Scientist: The target is a Clostridium acyltransferase: MSVTSVLIKCIKWSLSFVRLLRIKLVYGRKVELHLFHGKPVYIGKNCSFKVIGEGKIIIHGAVYFDDYCTVLADNGRIVIENSTYFNTFSRLISKGEINIAQGCMFGSNVSIYDHDISLEVKEFGQKYSVKPVKIGEYVWCGINTVVTKNLKSNVLHVGNPVVYKKVSIPLMDRKHR

The starting design is a 63-residue minibinder: QYFGKLEPEMMKQLRKILEDNTDLTPEQIDEVMQLLAERVEESGSPAKAADILEEIIAEVQAQ

Predicted structure:
Amino acid sequence: MSVTSVLIKCIKWSLSFVRLLRIKLVYGRKVELHLFHGKPVYIGKNCSFKVIGEGKIIIHGAVYFDDYCTVLADNGRIVIENSTYFNTFSRLISKGEINIAQGCMFGSNVSIYDHDISLEVKEFGQKYSVKPVKIGEYVWCGINTVVTKNLKSNVLHVGNPVVYKKVSIPLMDRKHR
Amino acid sequence: QYFGKLEPEMMKQLRKILEDNTDLTPEQIDEVMQLLAERVEESGSPAKAADILEEIIAEVQAQ
Repeated sequence: MSVTSVLIKCIKWSLSFVRLLRIKLVYGRKVELHLFHGKPVYIGKNCSFKVIGEGKIIIHGAVYFDDYCTVLADNGRIVIENSTYFNTFSRLISKGEINIAQGCMFGSNVSIYDHDISLEVKEFGQKYSVKPVKIGEYVWCGINTVVTKNLKSNVLHVGNPVVYKKVSIPLMDRKHR
Repeated sequence: QYFGKLEPEMMKQLRKILEDNTDLTPEQIDEVMQLLAERVEESGSPAKAADILEEIIAEVQAQ
């Protein structure tokens, strides 16, 4: 590893530390950032961490967010265990509960959310359908995966399972389309 | 300390996952694991591992 490569990594980690401090100053107790064996969270550039209302974010250290990730606790609770990695443009949006166990690997542009949106606008006060999403240990999700249901531990969601279809989220109700 | 390498425990668990969830031969799994370690280190970011793995599996299956 070259001297230049070491310096670049030191700069990236310093910027991540500043981003973590800023998040902690803005959200206080609503964002818990823990160490895992002395290893902190890494946050890349242009990541968005937000807590709305009664939301909460808990990250148990040794978790890596590459650039342009979003973590939004919109009255929901997001818990991420150690040794979990999110590649660029991945997003977690919770209105209820998202729990991610240790050792998970998420590719670019992965979306994880615990609610469904009805496209019918027939009634005032329409509500989201919210169900907890629990992702087990050592789950690998490939690029462009959308996760809206529990994933069992030790599962791989990579590769194209069919020529014309990728892993996708089922539509809420095809009958109403 | 994220030095562009995946932790040994993650690599161990990934091998089991490939054995249990794919039709790859043991020789193909050896190739996948070797290429993954090399390319993740070259990328400088362990977060790229899932994308790199997907590319490697596609390459190996096309042979």

Where do they meet?

Colleague: Mostly on the target's strands and adjoining loops. Its Tyr64, Tyr85, Met105, Tyr138 and Trp140 offer a hydrophobic surface, with polar Asp66, Asn87 and Ser108 alongside. The binder uses its first and third helices and nearby loops. All structures and outcomes here are computed, with no experimental confirmation. Each step is compared with the reference, the best design so far.

Scientist: What about Asn21Thr/Ala50Trp? Binder Asn21 hydrogen-bonds to the backbone of target Asn154, and Ala50 rests on target Met105.

Colleague: The modelled interface deteriorates. Trp50 spreads across target Trp140, Cys141, Gly142, Leu156 and Val158, but Thr21 makes no stable contact, and binder Asp51 loses its hydrogen bonds to target Ser108. The added packing may not repay those polar losses.

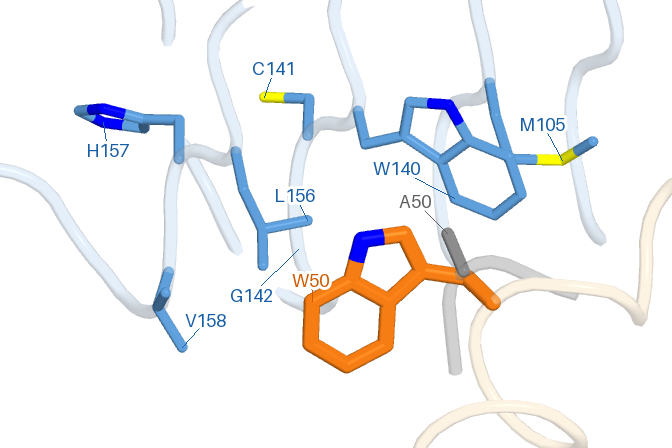
Ala50Trp near target Met105, Trp140 and Val158, with the old side chain gray, the new one orange and target residues blue. These views use one predicted model apiece and draw its polar contacts as dashes; the text goes by what most predictions agree on, which may be fewer bonds.

Scientist: And Tyr2Val/Leu14Phe? Tyr2 touches target Trp13 and Ala62 and bonds to the backbone of Pro40 and Val63, while Leu14 meets target Trp140.

Colleague: That underperforms in silico. Phe14 adds target Met105 and Tyr138, but Val2 keeps only Trp13, and the binder shifts. Either the lost hydroxyl or the bulkier ring could be responsible.

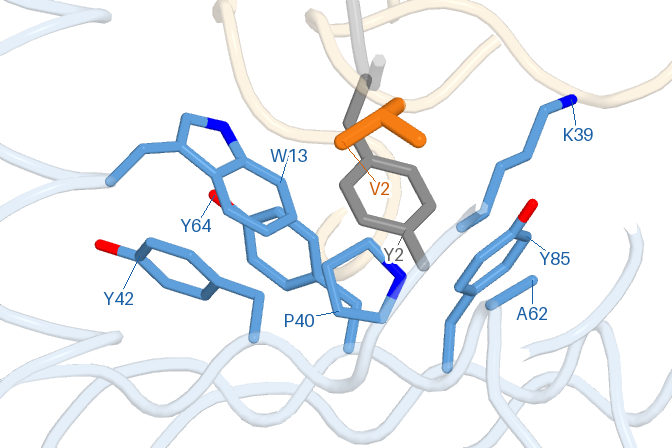
Tyr2Val near target Trp13, Pro40 and Ala62.

Scientist: Glu54 bonds to the backbone of target Ile143 and touches Val158. What does Glu54Asp do?

Colleague: It is predicted to weaken binding. Asp54 retains Val158 but loses the bond, probably because it is one carbon shorter. The salt bridge from binder Lys48 to target Asp66 also disappears.

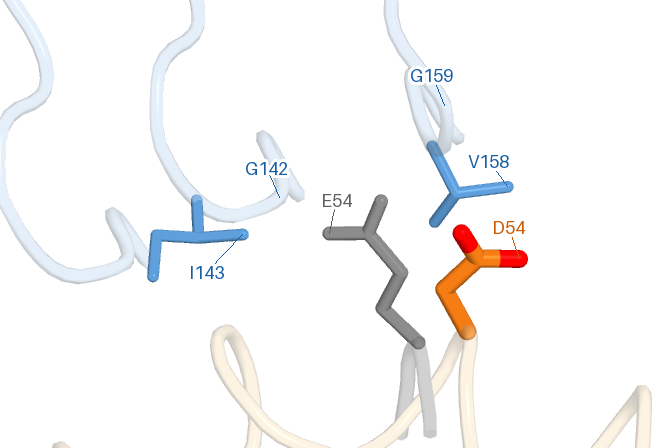
Glu54Asp near target Ile143 and Val158.

Scientist: Asp51 hydrogen-bonds to target Asn87 and to both side chain and backbone of Ser108, lying against Gly107. How does Asp51Ala fare?

Colleague: It is predicted to be severely damaging, and the binder can no longer be placed reliably. A methyl group cannot accept hydrogen bonds, so the swap likely removes an anchor.

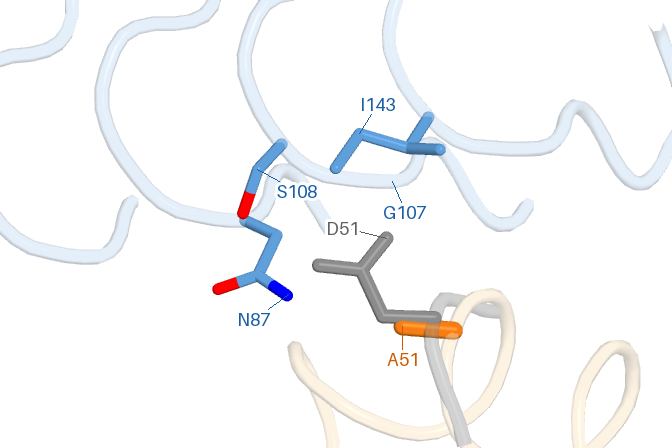
Asp51Ala near target Asn87, Gly107 and Ser108.

Scientist: Take Asn21Gln/Glu54Gln, where the old residues bond to the target backbone at Asn154 and Ile143, respectively.

Colleague: The modelled interface improves, making this the reference. Gln21 bonds to the backbone of both Asn154 and Leu156 and touches Val155. Gln54 keeps the Ile143 bond. The longer reach at 21 plausibly helps, though the swaps' effects cannot be separated.

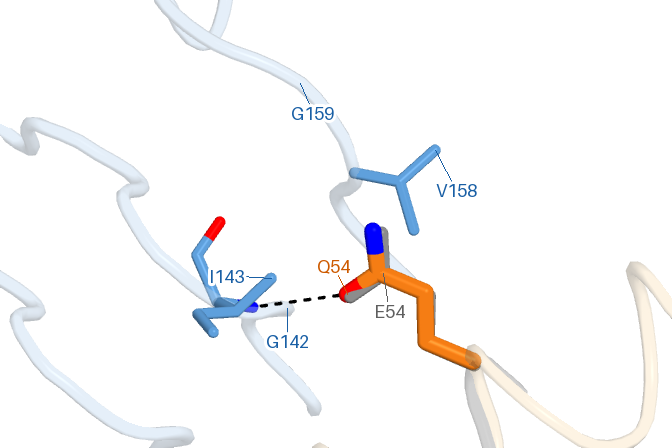
Glu54Gln near target Ile143 and Val158.

Scientist: In this reference, Gln13 lies against target Tyr138 and bonds to Asn154. What happens with Gln13Phe?

Colleague: It underperforms badly in silico. Phe13 still meets Tyr138 but cannot make the bond, and binder Gln21 loses target Val155. The rigid ring may fit poorly, though the contacts hardly explain so large a drop.

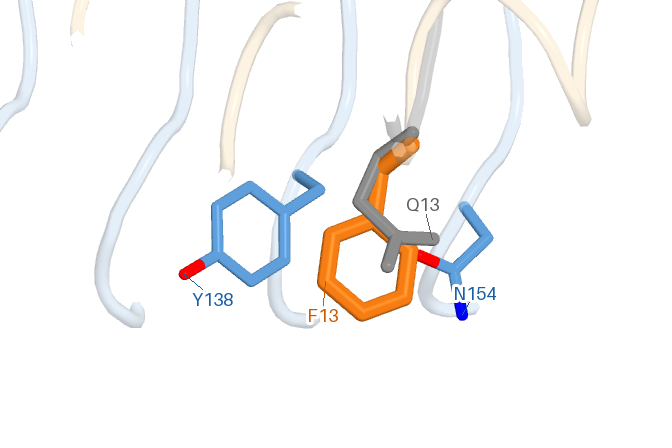
Gln13Phe near target Tyr138 and Asn154.

Scientist: Consider Gln21Asn/Asp51Thr. Gln21 holds the target backbone at Asn154 and Leu156, and Asp51 holds target Asn87 and Ser108.

Colleague: The modelled interface deteriorates sharply, leaving no trustworthy placement. Since the starting design docks with Asn21, suspicion falls on Thr51, whose branched side chain is a poor stand-in for a carboxylate.

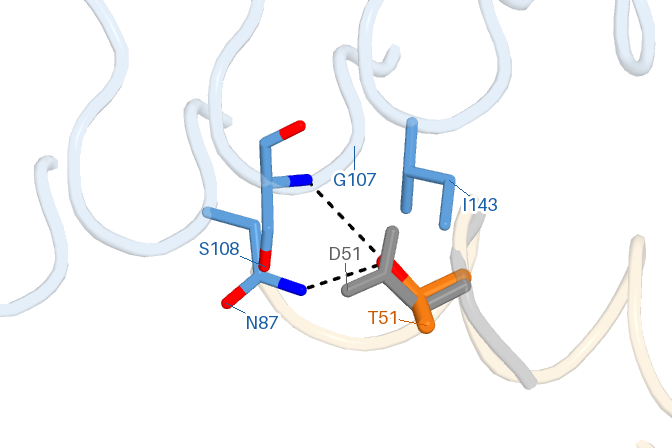
Asp51Thr near target Asn87, Ser108 and Ile143.

Scientist: What about Asp51Asn, at that same contact with target Asn87 and Ser108?

Colleague: It is predicted to weaken binding, although the binder stays docked. Asn51 bonds to both partners and touches target Ile143 instead of Gly107. Similar shape seems to preserve the network, while a charged carboxylate may accept those bonds more strongly.

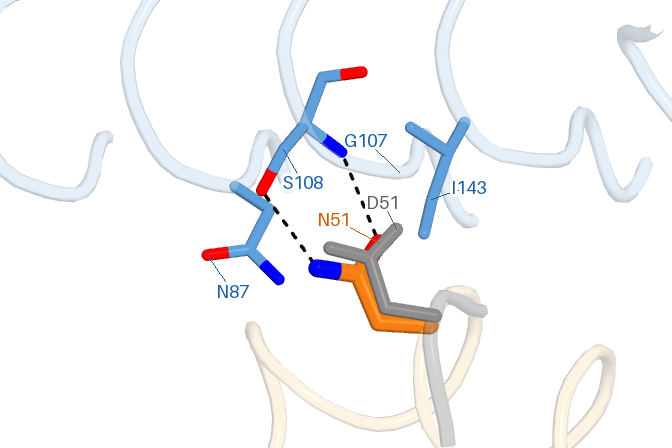
Asp51Asn near target Asn87, Gly107 and Ser108.

Scientist: Ile17 sits against target Asn154, Val155 and Leu156. And Ile17Met?

Colleague: That outperforms the reference in silico and replaces it. Met17 keeps those neighbors and also reaches target Tyr138, suggesting that a long, flexible hydrophobe spans this patch better. Binder Leu18 also gains target Leu156, and Lys48 bonds to target Asn87.

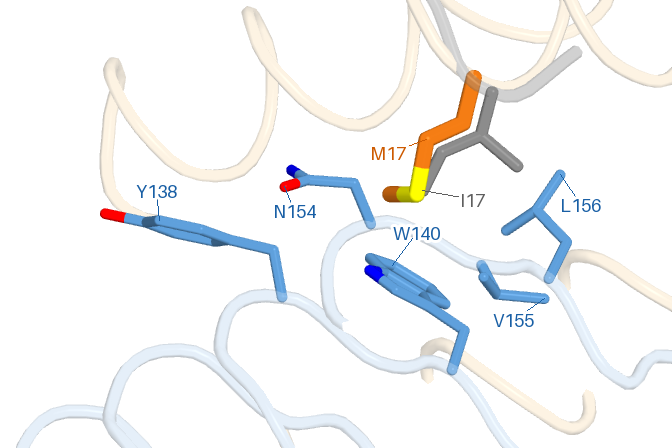
Ile17Met near target Tyr138, Asn154, Val155 and Leu156.

Scientist: How about Met17Gln/Gln54His? Met17 covers that patch, and Gln54 bonds to the backbone of target Ile143.

Colleague: The pair is predicted to be damaging. Gln17 bonds to the backbone of Tyr138 and touches Asn154, but gives up Val155 and Leu156. His54 loses its bond and only grazes target Val158. Either loss could account for the result.

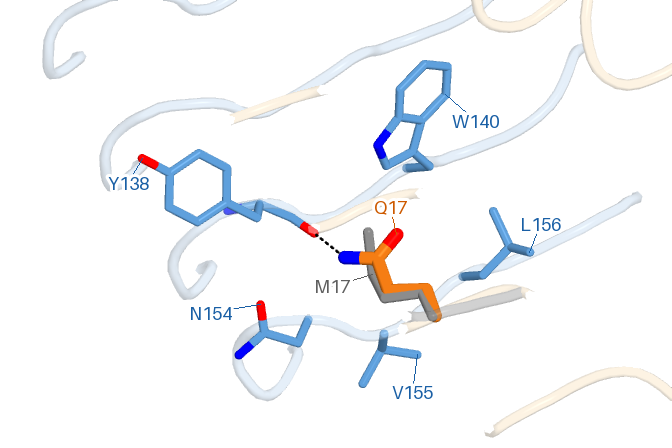
Met17Gln near target Tyr138, Asn154 and Leu156.

Scientist: Lys5 has no consistent contact with the target. What does Lys5Arg do?

Colleague: It is predicted to be tolerated, and the reference stays. Arg5 finds no lasting partner either, so exchanging one positive side chain for another probably matters little here.

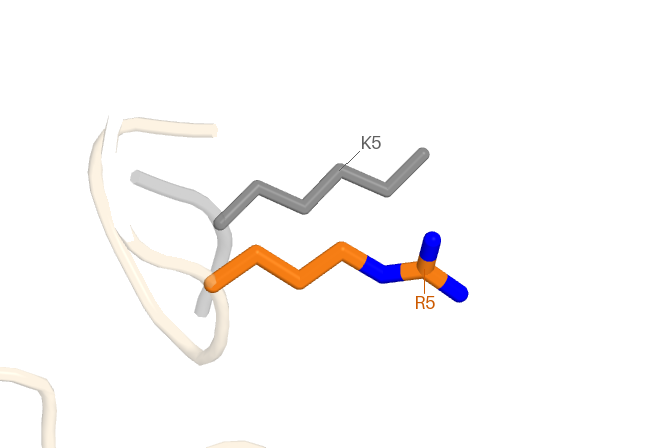
Lys5Arg, with no target residue close enough to be drawn.

Scientist: And Glu9Gly/Ala47Leu? Glu9 touches target Tyr138, and Ala47 sits against target Tyr64 and Asn87.

Colleague: The modelled interface deteriorates greatly. Gly9 only brushes Tyr138. Leu47 meets target Tyr64, Asp66 and Tyr85, while binder Ser45 loses its bonds to Tyr64 and Asp66. Leucine may crowd this spot, and glycine may loosen the first helix.

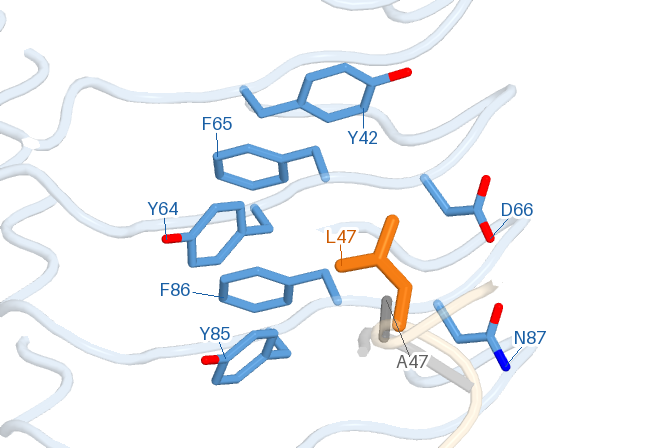
Ala47Leu near target Tyr64, Asp66, Tyr85 and Asn87.

Scientist: What about Ile57Leu? Ile57 makes no stable target contact.

Colleague: The modelled interface is about level, so the swap is not kept. Leu57 just skims target Val158, apparently too peripheral a contact to matter.

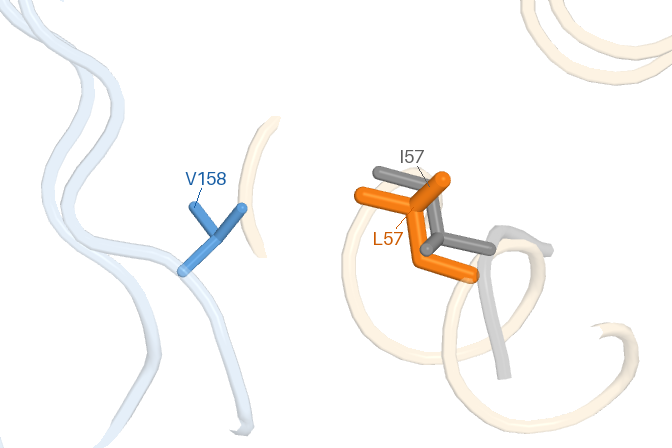
Ile57Leu near target Val158, with the old binder laid onto the new pose.

Scientist: And Asp51Ser, where the aspartate bonds to target Asn87 and Ser108?

Colleague: It is predicted to weaken binding drastically. Ser51 scarcely reaches Asn87, and binder Lys48 loses its bond to that residue too. Polarity alone seems insufficient without aspartate's reach and forked end.

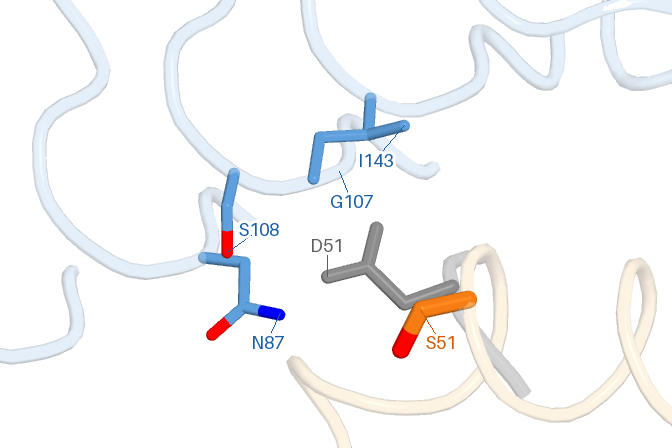
Asp51Ser near target Asn87, Gly107 and Ser108.

Scientist: Consider Gln1Ser/Ser45Asn. Gln1 has no regular partner, while Ser45 bonds to target Tyr64 and Asp66.

Colleague: It performs about the same in silico, and neither swap is carried forward. Ser1 bonds to target Lys39. Asn45 keeps the Asp66 bond but merely rests against Tyr64. Gains and losses may cancel.

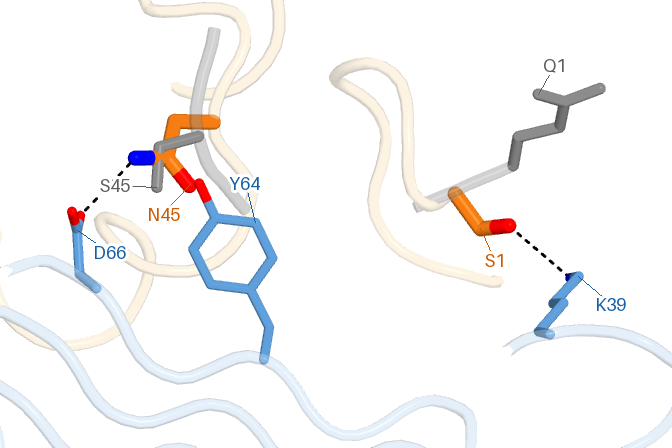
Ser45Asn and Gln1Ser with target Lys39, Tyr64 and Asp66.

Scientist: What does Ala47His do, with the alanine lying against target Tyr64 and Asn87?

Colleague: It is predicted to be highly damaging. His47 contacts target Tyr64 and Tyr85 and bonds to Asp66, yet binder Ser45 loses both its bonds, as it does with Leu47. That repeated pattern suggests there is room only for a small residue.

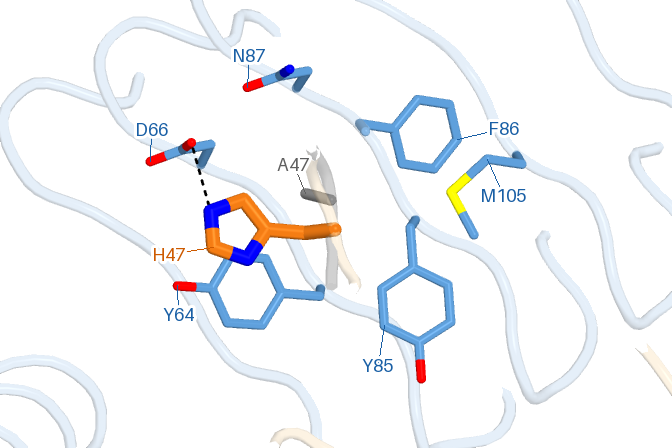
Ala47His near target Tyr64, Asp66 and Tyr85.

Scientist: And Gln13Ala/Leu14Gln? Gln13 contacts target Tyr138 and Asn154, and Leu14 nestles against target Trp140 and Leu156.

Colleague: That underperforms by a wide margin in silico. Ala13 keeps only Tyr138, Gln14 keeps only Trp140, and binder Leu18 also leaves Leu156. A polar amide on this hydrophobic patch is a plausible cause, but the swap at 13 may contribute.

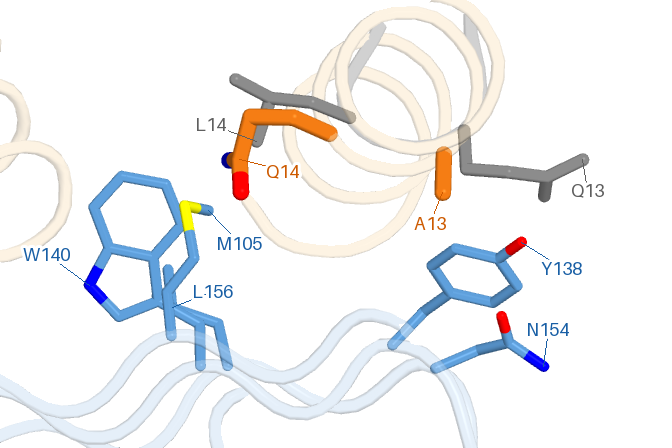
Leu14Gln and Gln13Ala near target Tyr138, Trp140, Asn154 and Leu156.

Scientist: How does Gln1Ser/Glu7Pro fare? Gln1 lacks a stable contact, and Glu7 bonds to target Ser83.

Colleague: It is predicted to be advantageous and becomes the reference. Ser1 lightly touches target Lys9, while Pro7 lies against target Tyr85. Proline suits aromatic rings and may stiffen the loop before the first helix, though neither swap appears alone. Binder Gln13 loses its bond to target Asn154, so that bond seems dispensable.

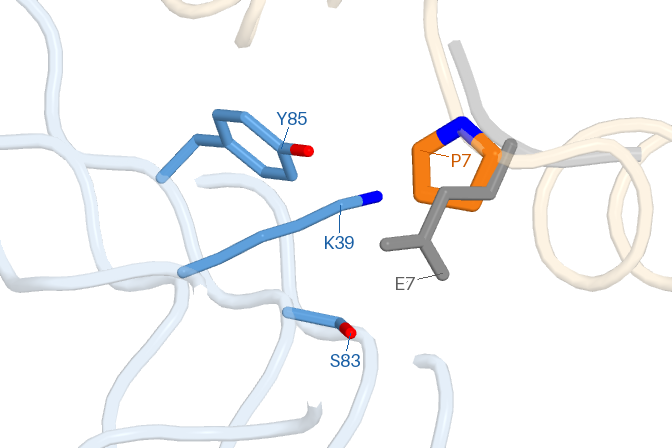
Glu7Pro near target Lys39, Ser83 and Tyr85.

Scientist: Which design is best overall?

Colleague: The one carrying Gln1Ser/Glu7Pro/Ile17Met/Asn21Gln/Glu54Gln. It far outperforms the start in silico, with a confidently predicted interface.

Its sequence is: SYFGKLPPEMMKQLRKMLEDQTDLTPEQIDEVMQLLAERVEESGSPAKAADILQEIIAEVQAQ

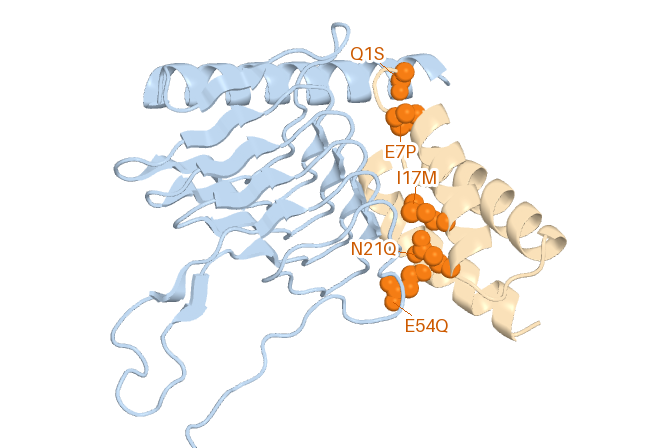
The final complex, with the target pale blue, the binder pale orange and side chains that differ from the start as orange spheres.

Scientist: So what does this target want from a binder?

Colleague: The predictions favor aspartate at binder position 51, facing target Asn87 and Ser108, and a small alanine at 47, beside a Ser45 and Lys48 that engage target Asp66. They favor hydrophobic cover for target Tyr85, Met105, Tyr138, Trp140 and Leu156, supplied by binder Met10, Leu14, Met17 and Leu53, with Pro7 at the edge. Binder Tyr2 and Phe3 cover target Trp13.

Glutamine appears to suit 21, reaching the target backbone at Asn154 and Leu156, and 54, beside target Val158, though that evidence comes from a paired swap. Positions 5 and 57 tolerate conservative changes.

The predictions argue against replacing Asp51, enlarging Ala47, shortening 54 to aspartate or putting phenylalanine at 13, and more tentatively against polar residues at 14 and 17. Extra contacts tend not to pay when they displace the hydrogen bonds around target Asp66 and Ser108.